# Reshaping an antibody against tryptophanase

The surface this antibody Fv covers on Mycolicibacterium fortuitum tryptophanase is mostly helical, with leucines, alanines and a tryptophan lying among charged side chains. Every structure and binding outcome here is a computer prediction, and none has been measured.

Target sequence: MNRSLELSLAWDLVESATRYLSPETRAWLCAHIGAGELDTAIRTVLPRLAAHKAELPEGVVVGLQDWLRGYEGSA

Starting antibody: VH: QVQLQQSAAELARPGASVKMSCKASGYIDTGSDAHWVKQRPGQGLEWIGYILPSINPAEYNQNFKDKTTLTADKSSSTAYMQLNSLTSEDSAVYYCARGLLGNRGEYWGQGTLVTVSA VL: DIVLTQSPASLAVSLGQRATISCRASESVTFVGFKLLNWFQQTPGQPPKLLIYGASKLESGVPARFSGSGSGTDFSLNIHPMEEDDTAMYFCQQGIMPEPTFGGGTKLEIK

A model of the two together, with the target as the first chain:
């Protein structure tokens, strides 16, 4: 997944998680995304989405599945 | 190598409170939550809640929300759990762990034994 | 909550034979195509030790005689060949909501 798509995915995931995040956690994620620390941000928000069985838009699901394949398969 | 060092065993009376710690040393992902797990003697494992040590607040199992308070010290990578209004049902080993939700759960502390006796 | 039911509760296996431990989830433990099911070993007086993550992926440093399989709601831990050091409690654990849960455990011992 290229960096532009990964950036977009990170923002989409944080948006999907908003109602499950404290203001402090959301600010932390936004700061990391803004600093280009996309892997850290995605790995932090995913457990919260999973924990709440968050409803994700189809485009976000597809992007996340692509990211996860690259993450696990790239090694 | 990551190590989670938990504080020493606690002996307490009913109605008291105890506060235990879990300090991470070595490299650990700053996005990794610190989880707390209860195990009574000869029993299974119960998840209590988690906190991201870089950030407060915490998330709790509903059954522990009134029993426990999770906090963290960002500068020392230390998570804390306080148990309130102790009863004999709180006598257990309490583990901290990292990597449970969405992570692999590969790092566990040695456990803190809490004994509540009259 | 997702209930994890392990079977059997206790299992005795001869040295060198295969041990199979089952974990059934009350609903799917899959999130966006990933199986959020882990297996832990616990010996008395020790914390749990991760063996298998993602249903089937072997944690670093764990012997290859441990393997995991399954999908949907039905999962298995296999140990082959059984060795003396494998006498322990084994727990499955799921990382889906509203809270992570653990199976009730399986006591595995040498027959």

H: and L: mark the antibody's heavy and light chains, and unprefixed residues belong to the target. Numbering is sequential along each chain. Each round makes swaps in the parent, the best design so far.

## Round 1: H:D29Q and L:V32M

H:Asp29 forms a salt bridge with Arg43, while L:Val32 rests against Val61 and Leu64. Does binding survive glutamine and methionine in their places?

Prediction: No, it weakens. No reliable pose emerges. The lost charge or the longer side chain could be responsible.

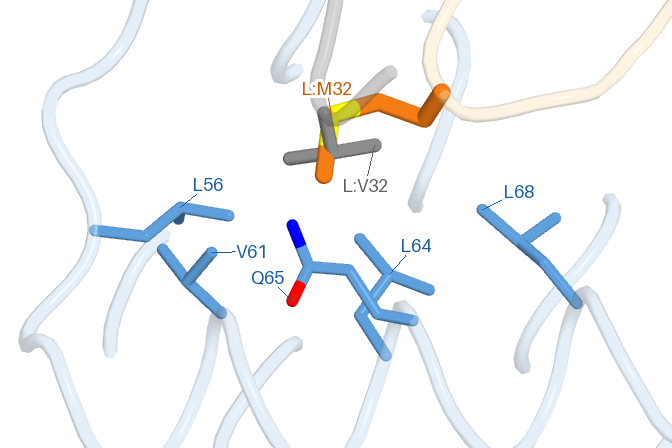
L:V32M near Val61 and Leu64, with the old side chain gray, the new one orange and target residues blue. The close-ups each come from a single predicted structure, whose polar contacts are dashed; the discussion ignores those that don't recur across predictions.

## Round 2: L:F31W

L:Phe31 lies against Leu49 and Ala50. Does tryptophan help or harm binding?

Prediction: It helps, making this the new parent. L:Trp31 keeps both contacts, adds Leu46, Lys53, Leu56 and Leu64, and hydrogen-bonds to the Ala54 backbone. Its larger ring probably fills this patch better, and it offers an NH that phenylalanine lacks. Elsewhere, H:Tyr50 gains contact with Arg48, H:Leu52 with Trp28, and H:Leu101 with Tyr71.

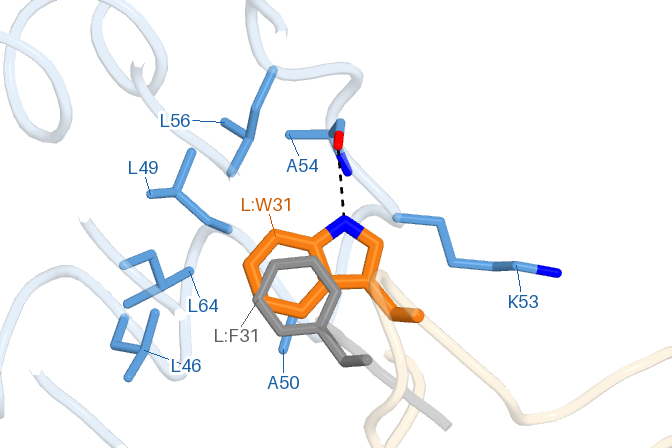
L:F31W among Leu46, Leu49, Ala54 and Leu56.

## Round 3: H:S54R and H:P57I

In CDR-H2, H:Ser54 touches Trp28 and H:Pro57 touches Glu24. Which way does binding move with arginine and isoleucine there?

Prediction: Downward. Both new residues keep those partners, but H:Leu101 loses Tyr71, so the cost may be indirect.

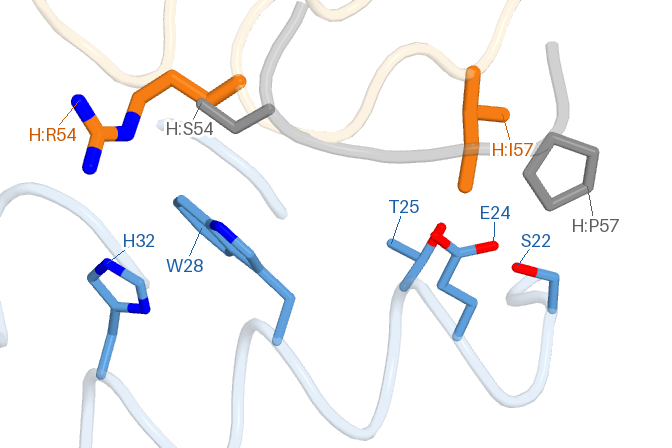
H:S54R and H:P57I beside Glu24 and Trp28.

## Round 4: H:Y50V and H:N56Y

In the same loop, H:Tyr50 leans on Arg48 and H:Asn56 grazes Glu24. With valine and tyrosine instead, is the variant stronger or weaker than the parent?

Prediction: Weaker. H:Val50 makes no lasting contact, and H:Tyr56 takes over at Arg48. The relocated ring seems an imperfect substitute, though either swap could be at fault.

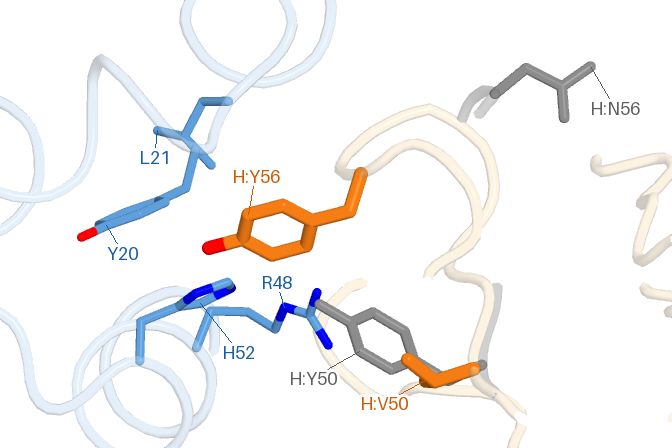
H:Y50V and H:N56Y near Arg48 and His52, with the parent overlaid on the new pose.

## Round 5: H:D33T and L:L36S

H:Asp33 makes a salt bridge with Arg48, and L:Leu36 sits against Ala50. Is binding enhanced by threonine and serine?

Prediction: No, it is greatly diminished, with no dependable pose. Removing a charge pair and a nonpolar contact together may leave too little to hold the antibody in place.

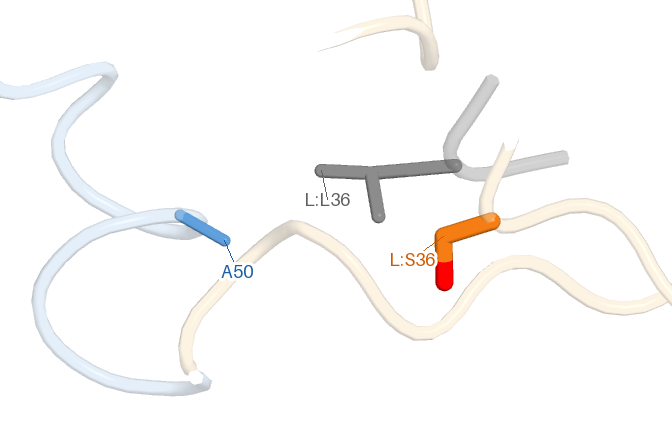
L:L36S beside Ala50.

## Round 6: L:I96E

L:Ile96, in CDR-L3, contacts Lys53. Does binding come through a glutamate swap intact?

Prediction: Yes, roughly intact, and the parent stays. L:Glu96 settles against Ala50 instead of pairing with Lys53, while L:Leu36 loses Ala50 and L:Met97 loses its packing against Ala51. Isoleucine appears dispensable here.

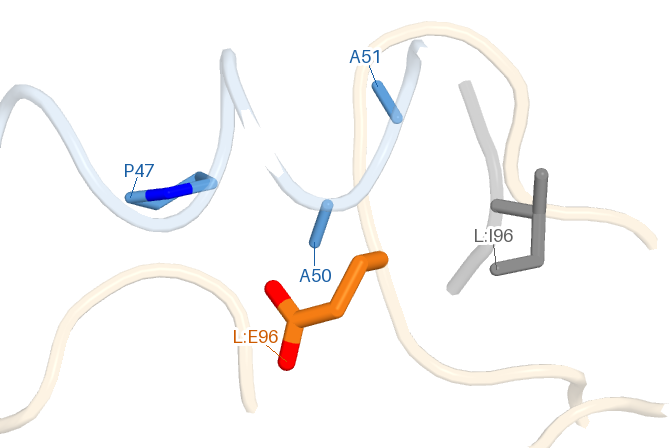
L:I96E near Pro47, Ala50 and Ala51, with the parent overlaid on the new pose.

## Round 7: H:D29S and L:M97Q

H:Asp29 pairs with Arg43. L:Met97 rests on Ala51, and their backbones share a hydrogen bond. Do serine and glutamine help or harm?

Prediction: They harm. H:Ser29 touches Arg43 without a salt bridge, and L:Gln97 only brushes Ala51. L:Pro98 picks up Ala51, while L:Leu36 loses Ala50. Lost charge and looser packing may both contribute.

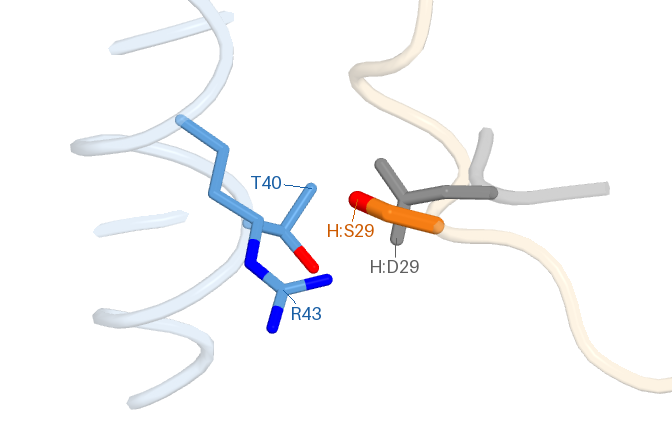
H:D29S beside Thr40 and Arg43.

## Round 8: L:L36R

L:Leu36, in CDR-L1, meets Ala50. Where does arginine send binding?

Prediction: Downward. L:Arg36 still touches Ala50, so contacts alone don't explain the drop. A charged group may be poorly suited to this nonpolar spot.

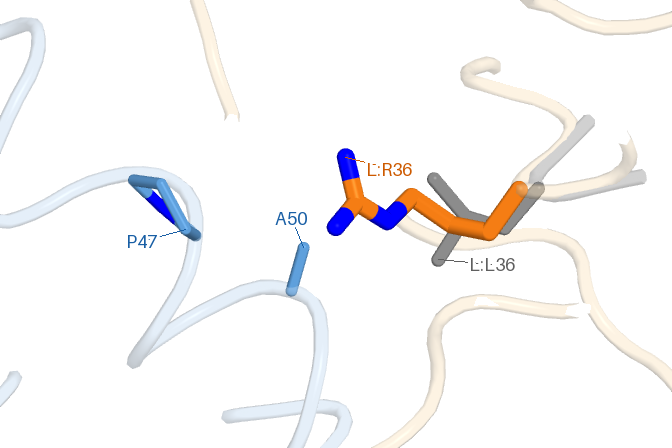
L:L36R near Pro47 and Ala50.

## Round 9: L:L36F

The same leucine beside Ala50 now becomes phenylalanine. Is this a stronger or weaker binder than the parent?

Prediction: Weaker. L:Phe36 finds no stable contact, and the antibody shifts. New contacts form with Leu64, Tyr71 and Glu72, but the salt bridges to Arg43 and Arg48 break and H:Tyr50 leaves Arg48. Shape seems to matter here as well as greasiness.

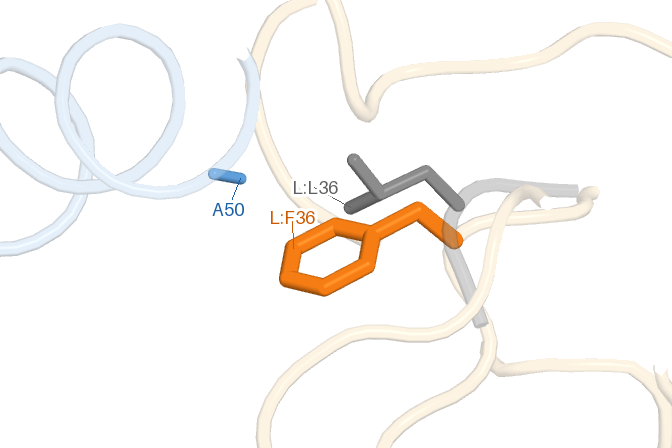
L:L36F near Ala50, with the parent overlaid on the new pose.

## Round 10: H:I55L and L:W31L

H:Ile55 touches Glu24, Thr25 and Trp28, while L:Trp31 covers the patch around Leu49 and bonds to Ala54. Does leucine at both positions enhance binding?

Prediction: No, binding falls sharply and the pose is uncertain. Losing tryptophan's broad ring and hydrogen bond is a plausible cause, though H:I55L may contribute.

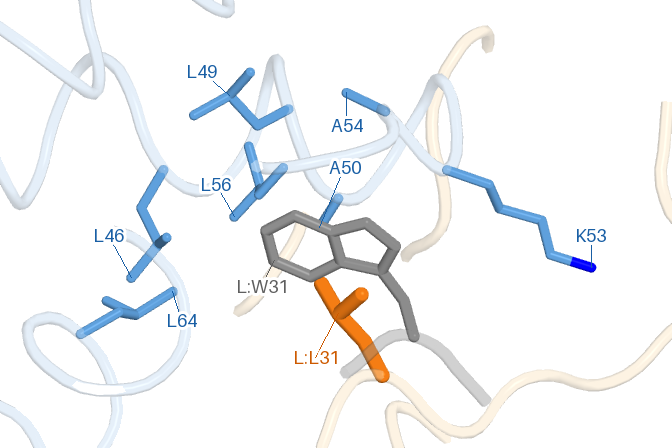
L:W31L near Leu49 and Ala54, overlaid on the parent's pose.

## Round 11: L:G95T and L:M97K

L:Gly95 skims Ala51, which L:Met97 holds through packing and a backbone hydrogen bond. Does binding survive threonine and lysine here?

Prediction: No, it weakens severely, leaving no reliable pose. Threonine might crowd the loop, or lysine might be repelled by nearby Lys53.

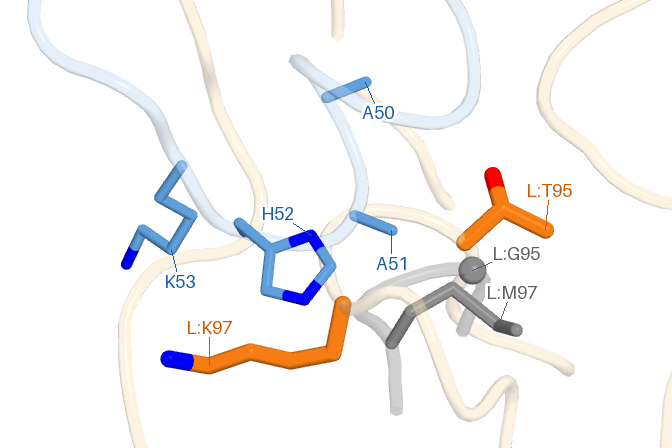
L:G95T and L:M97K near Ala51 and Lys53, overlaid on the parent's pose.

## Round 12: L:W31M

L:Trp31 spans the leucine-rich patch and bonds to the Ala54 backbone. Does methionine help or harm?

Prediction: It harms badly, and no convincing pose forms. With only one swap, the loss traces to this position. Like leucine, methionine is hydrophobic but has no flat ring or side-chain NH, which probably explains the drop.

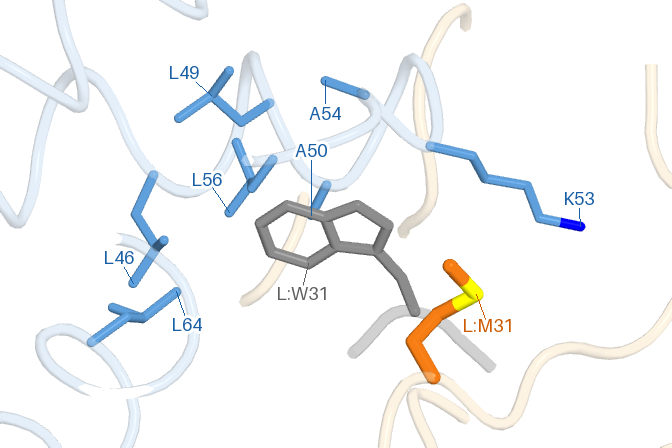
L:W31M near Leu46, Leu49 and Ala54, overlaid on the parent's pose.

## Round 13: H:D29T and L:L36A

H:Asp29 pairs with Arg43, and L:Leu36 touches Ala50. In which direction do threonine and alanine move binding?

Prediction: Downward. Neither holds a steady contact, and the pose shifts. H:Asp33 loses its salt bridge, H:Leu52 leaves Trp28, and H:Tyr50 trades packing against Arg48 for a hydrogen bond. One or both original residues probably help position the antibody.

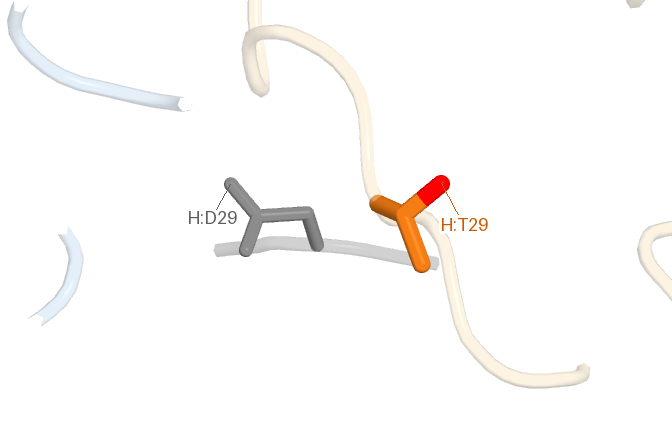
H:D29T, with the parent overlaid on the new pose.

## Round 14: H:S54T and L:W31M

H:Ser54 sits against Trp28, and L:Trp31 occupies the patch beside Ala54. Do threonine and methionine make a stronger or weaker binder?

Prediction: Far weaker, with no trustworthy pose. L:W31M causes a large loss by itself, so this says little about H:S54T.

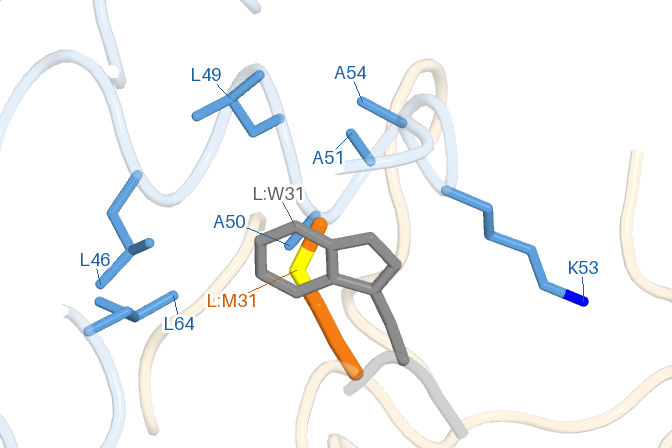
L:W31M near Leu49, Ala50 and Ala54, overlaid on the parent's pose.

## Round 15: H:G102L and L:G33F

H:Gly102, in CDR-H3, just reaches Pro47, while L:Gly33, in CDR-L1, has no consistent partner. Is binding enhanced by leucine and phenylalanine, respectively?

Prediction: Yes, greatly, and this becomes the parent. H:Leu102 nestles against Leu46 and Pro47, and L:Phe33 covers Val61, Leu64, Gln65 and Leu68. H:Asp29 gains Thr40, while L:Trp31 gives up Leu64 and L:Leu36 gives up Ala50. Both new side chains probably bury nonpolar surface that glycine leaves open, but their contributions cannot be separated.

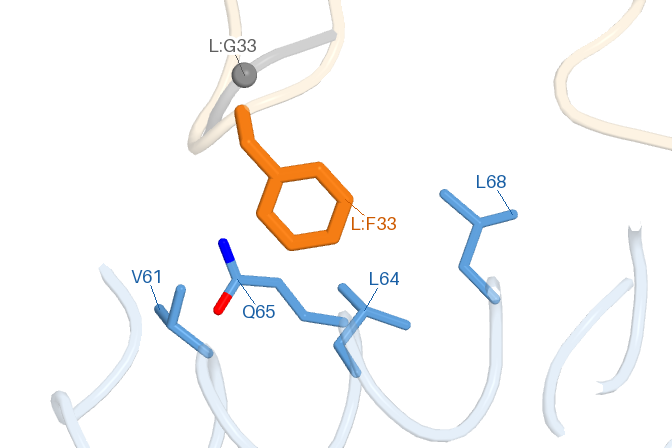
L:G33F beside Val61, Leu64, Gln65 and Leu68.

## Round 16: H:T30P

H:Thr30, in CDR-H1, lightly touches Trp28, His32 and Thr40. Does binding survive proline intact?

Prediction: Yes, essentially unchanged, so the parent stays. H:Pro30 rests on Thr40, and H:Ile55 regains Glu24. These adjustments seem too small to matter.

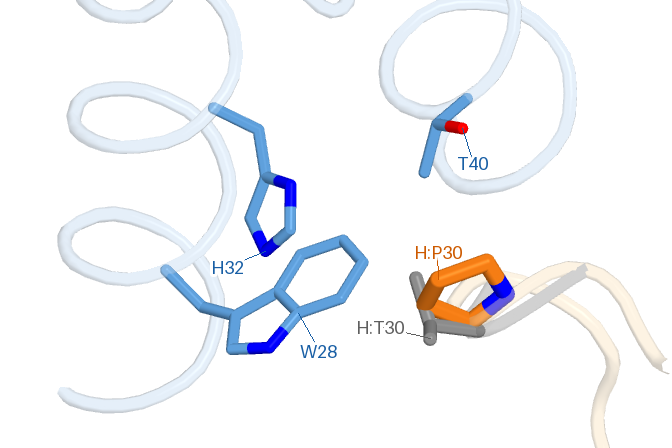
H:T30P near Trp28, His32 and Thr40.

## Round 17: H:P57D

In this parent, H:Pro57 has no steady contact with the target. Does aspartate help or harm?

Prediction: Neither, really, and the swap is not kept. H:Asp57 hydrogen-bonds to Ser22 and Thr25, and H:Ile55 picks up Glu24. The new bonds may merely replace bonds to water.

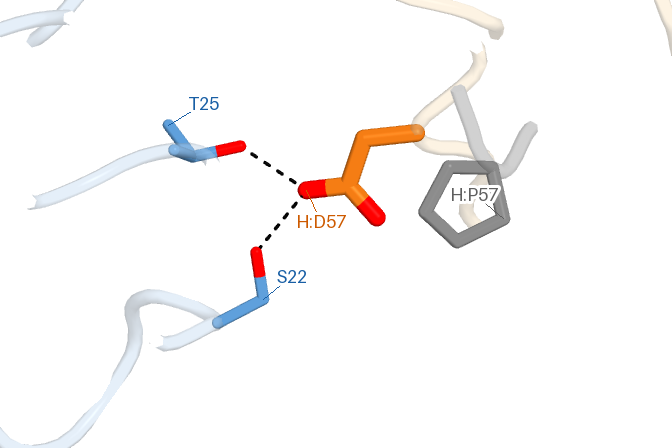
H:P57D beside Ser22 and Thr25.

## What this target wants from a binder

The best design carries L:F31W, H:G102L and L:G33F. It is predicted to bind far better than the starting antibody, with a confidently modelled interface.

Final antibody: VH: QVQLQQSAAELARPGASVKMSCKASGYIDTGSDAHWVKQRPGQGLEWIGYILPSINPAEYNQNFKDKTTLTADKSSSTAYMQLNSLTSEDSAVYYCARGLLLNRGEYWGQGTLVTVSA VL: DIVLTQSPASLAVSLGQRATISCRASESVTWVFFKLLNWFQQTPGQPPKLLIYGASKLESGVPARFSGSGSGTDFSLNIHPMEEDDTAMYFCQQGIMPEPTFGGGTKLEIK

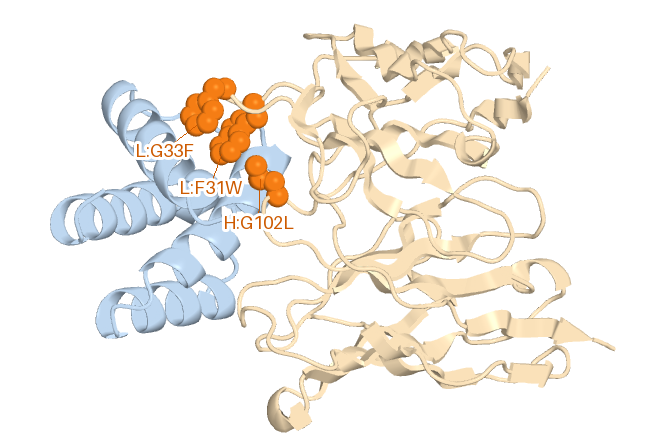
The final complex, with the target pale blue, the antibody pale orange and the swapped side chains as orange spheres.

The predictions favor large nonpolar side chains over the target's leucine-rich surface. The clearest case is L:Trp31, which combines broad packing with a hydrogen bond to Ala54. L:Phe33 and H:Leu102, tested only as a pair, extend the coverage around Leu64 and Pro47.

They also favor keeping the acids H:Asp29 and H:Asp33 near Arg43 and Arg48, and L:Met97 against Ala51, although each is only ever changed alongside another residue. In the final model, H:Asp33 keeps its salt bridge, while H:Asp29 touches Arg43 and hydrogen-bonds to Thr40. H:Ser54 and H:Ile55 cover Trp28, and the untested L:Glu27 and L:Lys57 pair with Lys53 and Glu72.

L:I96E, H:T30P and H:P57D are tolerated but bring no predicted gain. The predictions argue against trading L:Trp31 for a smaller side chain, and against replacing L:Leu36 with a charged or aromatic one, even though that leucine's own contact with Ala50 appears dispensable.